Substitutions in a minibinder against a Lipomyces cytidine deaminase-like protein

The target is a cytidine deaminase-like protein from Lipomyces.

Target sequence: MNDDQGLAIAYEEALKSYEEGGIPIGAVLISKDGVVLGRGHNERIQKNNPILHAETSALINAGNVPASVYKTATMYSTLASCFMCSGACILYGINRVVMGENKTVQGGEELLVSKGIELINMESEKCFQLMAKFISEKPHEWHQAHPEEFQVDE

Starting binder sequence: QFFTAADFREVRRRARRFARENGFDADPQITIVVRNGEDGARATIRIRNRDGTEASYTVDYDPERRRRRQ

In silico complex, binder last:
């Protein structure tokens, strides 16, 4: 399993979220051996729950995973991880984080790097364009999910 | 703090310029890999065309160098 394949799985989850009317952010946790441990997408809107982010959903769906498996696993997300999700990766010792893009918003990149986590940005245009499409169609729902990040000079 | 959000933006901008100046496609695949080391962070930039032509290079982010510039 290479990083293009891992990000593609996260993108499939993002598309599923979009089809459900939700924020199109997807994630997947993959073992060093290429096993999908858990996958999910943002469900803030679908389940009226502000902490159901893509990464937290993937972790929930993975269930309890041994510490030795986390240490060599990779978390893929279509968008930069926020502080909450970055904290989860740090807490469980997930030492490799791959993001599709961080042009839409920035998150916990500095925190992740400061803890020695390898951070990869794939600069994915399709992840970016899917978010841009959602924001164009549902700006109020996006603003409610990320109010501080859009309030600079407004 | 060895690597910042502003550093991501600058690395991205320089990678796109490098691609243009070195004959890469207009929209090549760019990957930015960041790791901490003992004396700072290192960003590895990978640039790949559709035909598989590839280049990579590194940029070092040194807290002492950053502090002197400010």
């Amino acid at each position: 399993m290479n990083d293009d394949q891992g990000l593609a799985i996260a993108y499939e989850e993002a598309l599923k979220s979009y089809e459900e009317g939700g924020i199109p952010i997807g994630a997947v946790l993959i073992s060093k051996d290429g096993v999908v441990l858990g996958r999910g997408h943002n469900e803030r809107i679908q389940k009226n729950n502000p902490i159901l982010h893509a990464e937290t959903s993937a972790l929930i769906n993975a269930g309890n995973v041994p510490a030795s498996v986390y240490k060599t696993a990779t978390m893929y997300s279509t968008l930069a991880s926020c502080f909450m999700c970055s904290g989860a990766c740090i807490l469980y010792g997930i030492n490799r984080v791959v993001m599709g893009e961080n042009k839409t918003v920035q998150g916990g990149e500095e925190l992740l790097v400061s803890k020695g986590i390898e951070l990869i940005n794939m600069e994915s245009e399709k992840c970016f364009q899917l978010m841009a499409k959602f924001i164009s169609e549902k700006p109020h729902e996006w603003h409610q999910a990320h109010p501080e990040e859009f309030q600079v000079d407004e | 703090q060895f690597f910042t959000a502003a550093d991501f933006r600058e690395v991205r901008r320089r990678a796109r310029r490098f691609a243009r100046e070195n004959g890469f496609d207009a929209d090549p695949q760019i990957t930015i890999v960041v790791r901490n080391g003992e004396d700072g962070a290192r960003a590895t930039i990978r640039i790949r065309n559709r035909d598989g032509t590839e280049a990579s290079y590194t940029v070092d982010y040194d807290p002492e160098r950053r502090r002197r510039r400010q």

All structures and binding effects described here come from computation rather than measurement.

Mutant 1. What does Q1E/V33A do to the starting binder, our first incumbent (the best design so far)? The binder's loop residue Q1 grazes target E110 and S114, while V33, in its first strand, rests against target E118 and I120. Prediction: The pair is tolerated, and the incumbent stays. E1 sits near the like charge of target E110, A33 only brushes target E118, L119 and I120, and binder T4 loses contact with E110. Full packing at position 33 appears dispensable here.

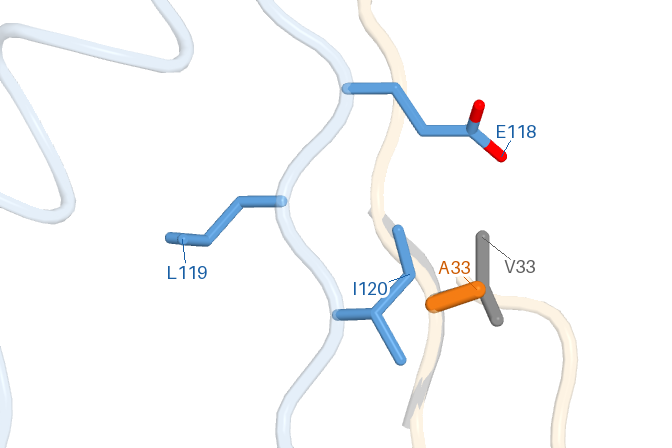
V33A beside target E118, L119 and I120, with the old side chain gray, the new one orange and target residues blue. In every panel, a dashed line is a polar contact in that particular model; the discussion ignores those that don't recur across predictions.

Mutant 2. How does F3Y/R35L fare? The binder's loop residue F3 lightly touches target E110 and V113, and its strand residue R35 forms a salt bridge with target E118. Prediction: Binding is greatly reduced, so neither substitution is kept. No reliable complex emerges. Leucine cannot form the salt bridge, which may matter, but the added hydroxyl at position 3 could also contribute.

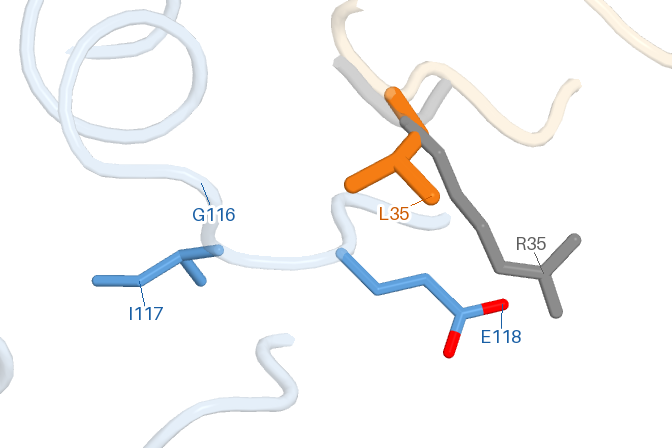
R35L with target G116, I117 and E118.

Mutant 3. What follows from R12W/R35S? R12, in the binder's first helix, hydrogen-bonds to target N102, lies against K103 and E123, and forms a salt bridge with E123. R35 pairs with target E118. Prediction: The mutant comes out far behind and is dropped. Its placement on the target is uncertain. Removing two positive partners of target glutamates is a plausible cause, as is putting a bulky ring in a polar site.

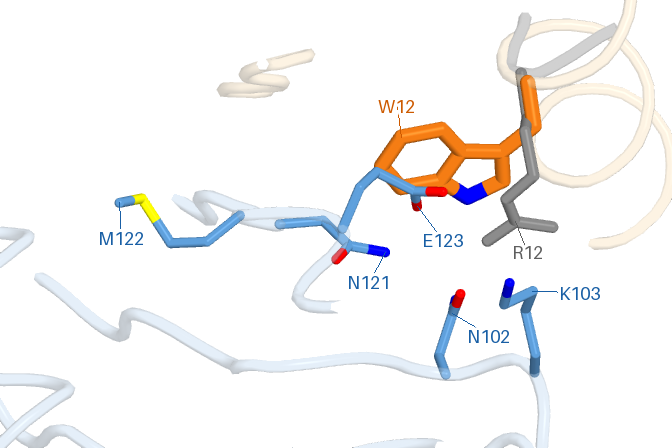
R12W, laid onto the earlier design's pose, with target N102, K103, N121, M122 and E123.

Mutant 4. What is the effect of F8Y/N36Q? The binder's helix residue F8 lies against target E109, L119 and N121. Its strand residue N36 touches target V113 and hydrogen-bonds to that residue's backbone. Prediction: These substitutions are expected to hurt badly, and the incumbent stands. No binding arrangement is modelled with confidence. Both side chains grow, so either might crowd a close-fitting site.

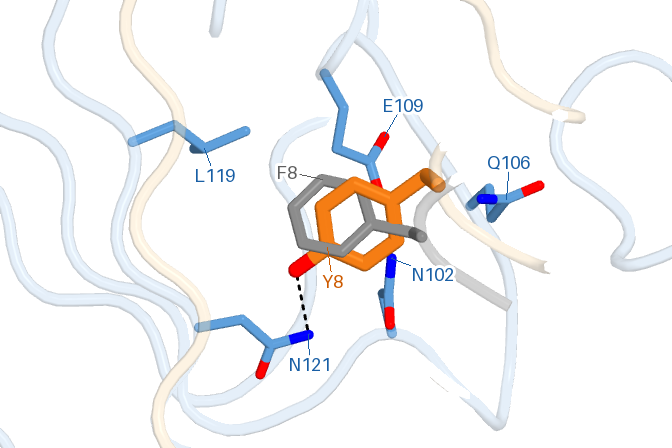
F8Y with target N102, Q106, E109, L119 and N121.

Mutant 5. Where does Q29I/R35K land? On the binder's first strand, Q29 hydrogen-bonds to target D4 and R35 pairs with target E118. Prediction: It is severely damaging and is discarded. The model finds no dependable complex. Isoleucine cannot make the side-chain hydrogen bond, and lysine, though positive, lacks arginine's broad hydrogen-bonding tip. Either difference could be responsible.

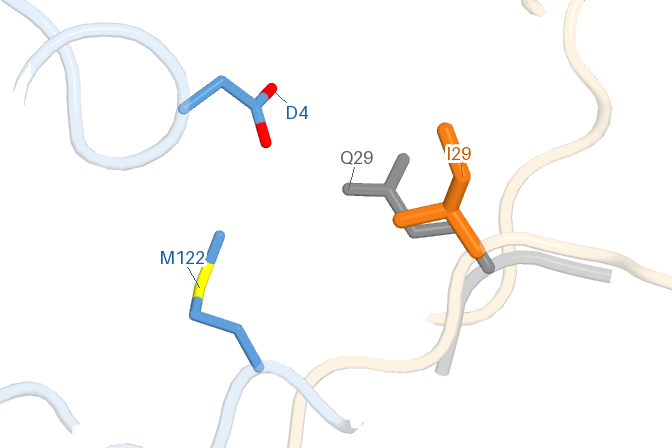
Q29I with target D4 and M122.

Mutant 6. What happens with I30V/V34Y? In the same binder strand, I30 rests against target E123, while V34 touches target V113 and pairs backbone to backbone with L119. Prediction: The mutant comes out behind the starting design and is set aside. V30 still touches target E123. Y34 keeps the backbone bond, but its side chain meets L119 instead of V113. Binder F3 gains contact with target V113, F8 trades N121 for E110, and T4 loses E110. This mixed exchange does not clearly explain the loss.

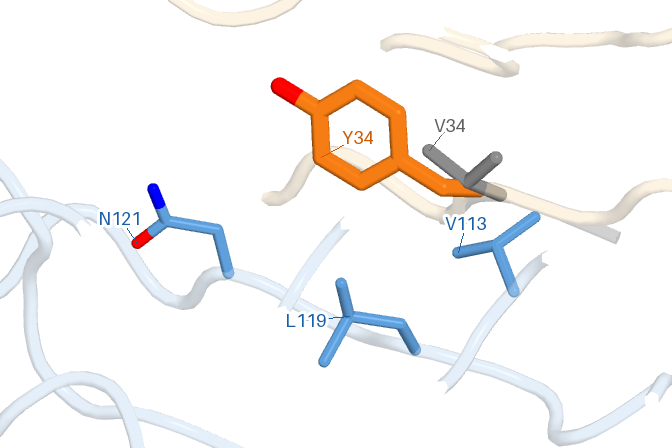
V34Y with target V113, L119 and N121.

Mutant 7. How does F3L/V33T/V34Y compare? Binder F3 grazes target E110 and V113, V33 rests on E118 and I120, and V34 touches V113 while bonding to the L119 backbone. Prediction: Binding is improved, and this becomes the incumbent. L3 and T33 keep their predecessors' contacts, and Y34 again lies against target L119 with the backbone bond intact. Binder F8 gains target E110 but leaves L119 and N121, and T4 loses E110. Threonine plausibly suits position 33 by keeping a branched, strand-favoring shape while adding polarity near a glutamate. Mutant 6 also carried Y34, so the accompanying substitutions evidently matter.

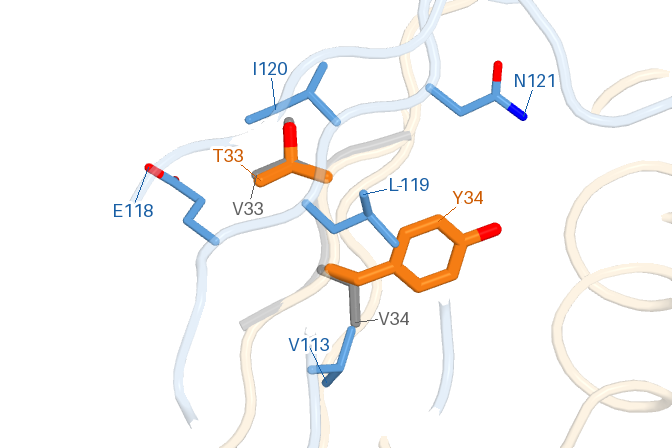
V34Y and V33T with target V113, E118, L119, I120 and N121.

Mutant 8. What does L3F/A6D/Y34L do to this incumbent? Binder L3 brushes target E110 and V113, helix residue A6 has no lasting target contact, and Y34 meets L119 through both backbone and side chain. Prediction: The combination is expected to hurt and is not adopted. L34 keeps the backbone bond and touches target V113 and L119, F3 grazes only E110, and D6 stays clear. Binder R12 gains a salt bridge to target E123, which I32 now touches too. However, binder A5 loses a backbone hydrogen bond to target Q106 and F8 loses E110, so a less favorable seating of the helix may outweigh those gains.

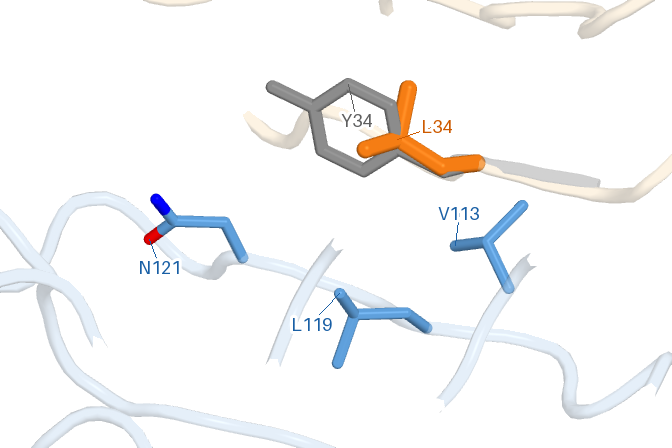
Y34L with target V113, L119 and N121.

Mutant 9. What comes of R9T/R12N in the binder's helix? R9 hydrogen-bonds to target Q106, and R12 hydrogen-bonds to target N102 while lying against K103 and E123. Prediction: Binding is essentially unchanged, and the incumbent remains. T9 and N12 preserve both hydrogen bonds, N12 still touches target E123, and binder I32 gains contact with E123. Small, neutral polar residues can apparently stand in for these arginines.

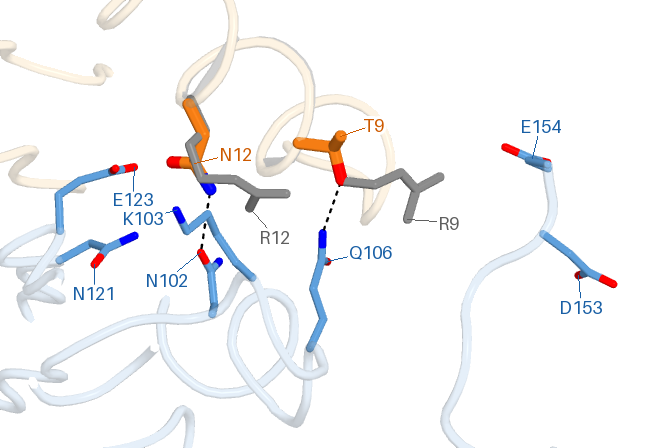
R12N and R9T with target N102, K103, Q106, N121, E123, D153 and E154.

Mutant 10. What about L3S/I32S? Binder L3 sits lightly against target E110 and V113, and strand residue I32 pairs backbone to backbone with target N121. Prediction: The mutant falls far behind and goes no further. No trustworthy complex is obtained. Serine has the same backbone groups but favors strands less than isoleucine, and losing two hydrophobic side chains may loosen the binder's fold.

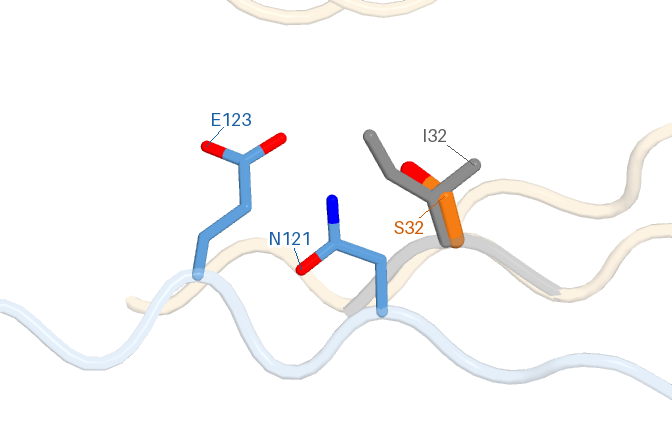
I32S with target N121 and E123.

Mutant 11. How is L3H/R12H received? Binder L3 skims target E110 and V113, while R12 hydrogen-bonds to N102 and touches K103 and E123. Prediction: A large reduction in binding leaves the incumbent in place. The binder cannot be positioned confidently. Neutral asparagine was tolerated at position 12, so lost charge alone is an unlikely explanation. Histidine's ring may fit poorly there, or position 3 may need a nonpolar residue.

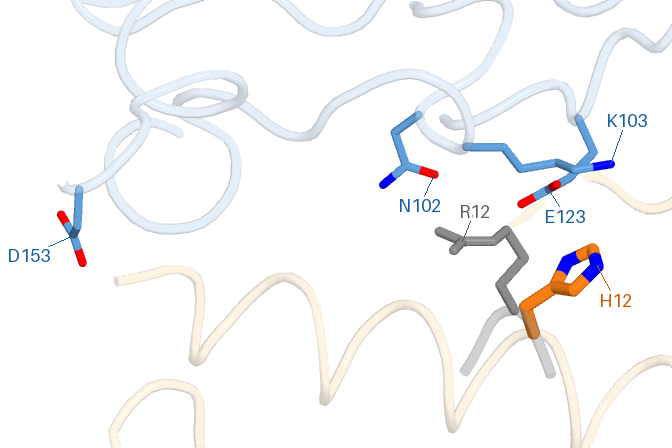
R12H with target N102, K103, E123 and D153.

Mutant 12. What results from P28A/T31V? The binder's loop residue P28 makes no persistent target contact, and strand residue T31 only grazes target I120, N121 and M122. Prediction: The pair is advantageous and gives a new incumbent. V31 now sits against target M122, while A28 stays off the target. Swapping a hydroxyl for a methyl plausibly suits the nonpolar methionine, although removing proline could also help the adjoining strand settle.

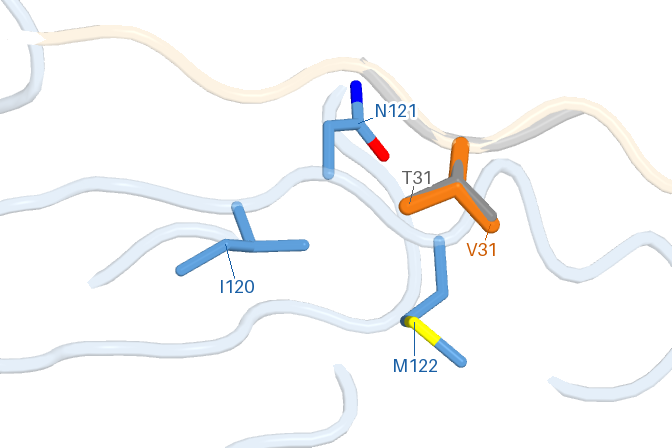
T31V with target I120, N121 and M122.

Mutant 13. What does I32Y/Y34L/N36I do along the binder's strand? I32 and Y34 pair with the backbones of target N121 and L119, and Y34 also leans on L119. N36 touches target V113 and hydrogen-bonds to its backbone. Prediction: The set is highly damaging and is rejected. No convincing complex forms. These alternating positions share one face of the strand, so reshaping all three may disturb the pairing, though no single cause can be picked out.

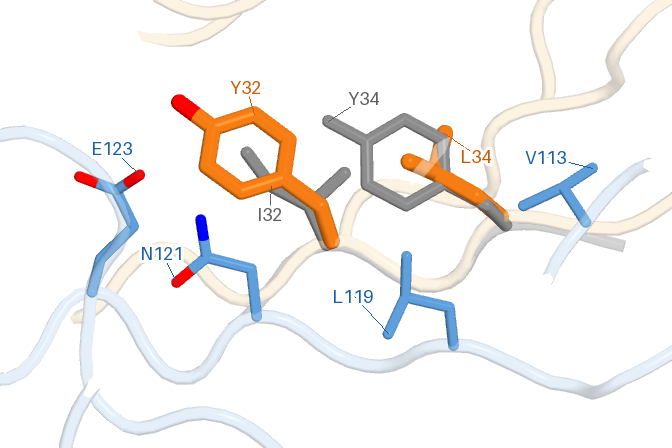
I32Y and Y34L with target V113, L119, N121 and E123.

Mutant 14. How does F8M/N36A turn out? Binder F8 now lies against target E109 and E110, and N36 meets V113 through packing and a hydrogen bond to its backbone. Prediction: This mutant comes out ahead and takes over as incumbent. M8 touches target E109 and V113, and A36 keeps the V113 contact without the hydrogen bond. Binder A5 gains packing with target E110 but loses its bond to Q106, R9 hydrogen-bonds to Q106, and R12 leaves K103. Flexible methionine and small alanine may together fit more closely around V113, in contrast to the enlarged pair in mutant 4.

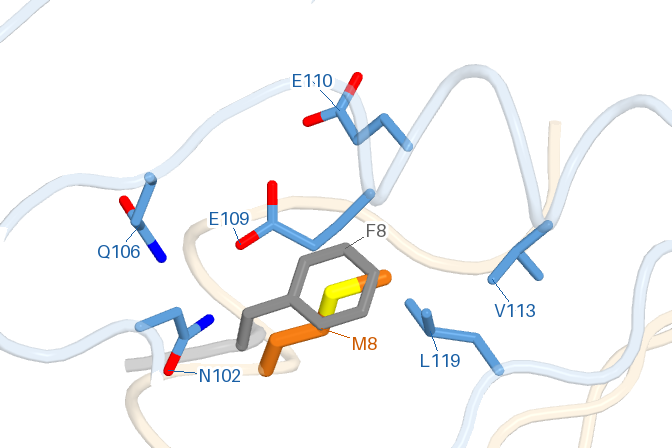
F8M with target N102, Q106, E109, E110, V113 and L119.

Mutant 15. What is the outcome of R12F/R16F/I30M? The binder's helix residues R12 and R16 both form salt bridges with target E123. R12 also hydrogen-bonds to N102, and R16 lies near the like charge of K103. Binder I30 grazes target N121, M122 and E123. Prediction: Binding drops sharply, and none of the three is retained. F12 still touches target E123, F16 has no stable contact, and M30 grazes the same residues as before. Both salt bridges and the N102 bond are gone, as is binder R9's bond to target Q106. Nonpolar rings seem poorly matched to this polar patch.

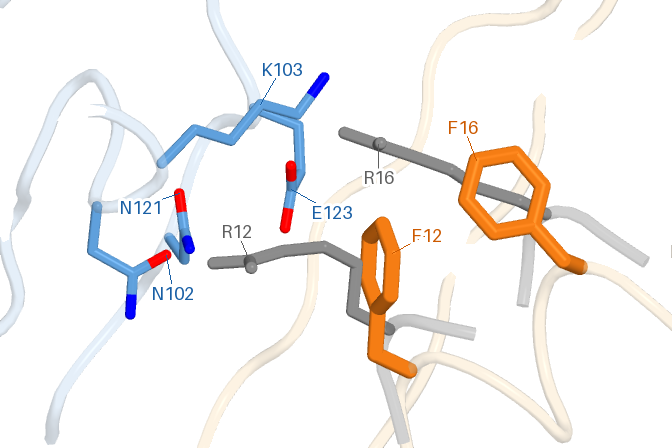
R12F and R16F with target N102, K103, N121 and E123.

Mutant 16. Where does L3M/R35A/R48K stand? Binder L3 brushes target E110 and V113, R35 rests against E118, and R48, in the binder's second strand, grazes target D4. Prediction: The trio is expected to hurt, so the incumbent holds. A35 leaves target E118 and only skims V113, M3 grazes just E110, and K48 has no lasting contact. Binder A5 and A36 lose their packing against target E110 and V113, respectively. Arginine's long side chain may help anchor this end of the strand, though its effect is not isolated.

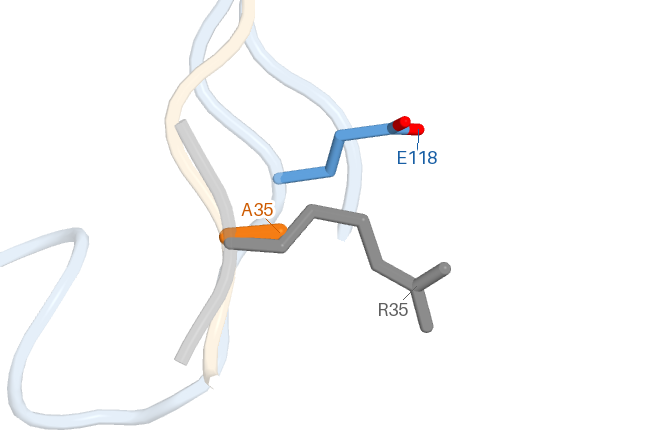
R35A with target E118.

Mutant 17. What does A6E/R50A change? Neither the binder's helix residue A6 nor its loop residue R50 keeps contact with the target. Prediction: Both substitutions are tolerated together, but they do not displace the incumbent. E6 and A50 also stay off the target, and binder A5 loses its packing against target E110. Lying outside the interface probably explains their small effect.

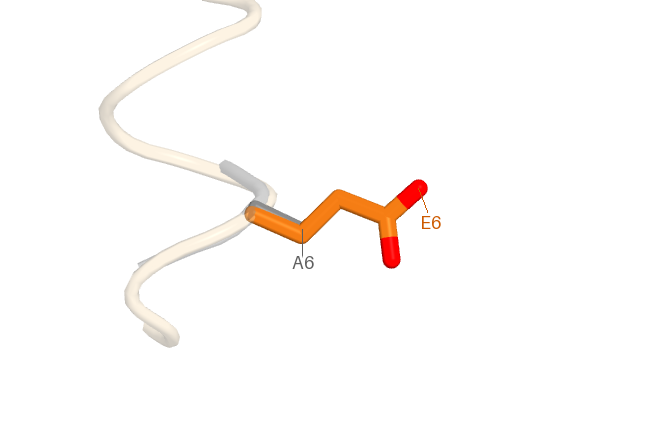
A6E, with no target residue close enough to be drawn.

The best design overall is mutant 14, which carries F3L/F8M/P28A/T31V/V33T/V34Y/N36A. It comes out far ahead of the starting binder in the prediction, with a confidently modelled interface.

Final binder sequence: QFLTAADMREVRRRARRFARENGFDADAQIVITYRAGEDGARATIRIRNRDGTEASYTVDYDPERRRRRQ

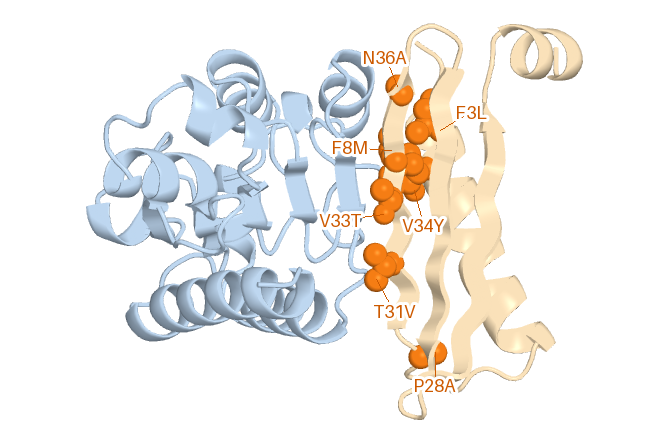
The final complex, with the target pale blue, the binder pale orange and side chains that differ from the start as orange spheres.

The predictions favor a binder strand paired with the target's strand, through backbone bonds from binder I32 and Y34 to target N121 and L119. Along it they favor nonpolar valine at 31 against target M122, threonine at 33 over E118 and I120, tyrosine at 34 against L119, and small alanine at 36 against V113. Binder Q29 hydrogen-bonds to target D4, and R35 meets E118. Every mutant replacing either fell behind.

On the binder's helix, the predictions favor alanine at 5 against target E110, flexible methionine at 8 against E109 and V113, and hydrogen-bonding side chains at 9 and 12 for Q106 and N102. Arginines at 12 and 16 pair with target E123, although asparagine at 12 is tolerated. Leucine is the favored residue at binder loop position 3.

The predictions argue against rings at binder position 12, serine or tyrosine at 32, polar replacements at 3, and enlarging 8 and 36 together. Every mutant combined substitutions, so these preferences are inferences from combinations rather than isolated effects.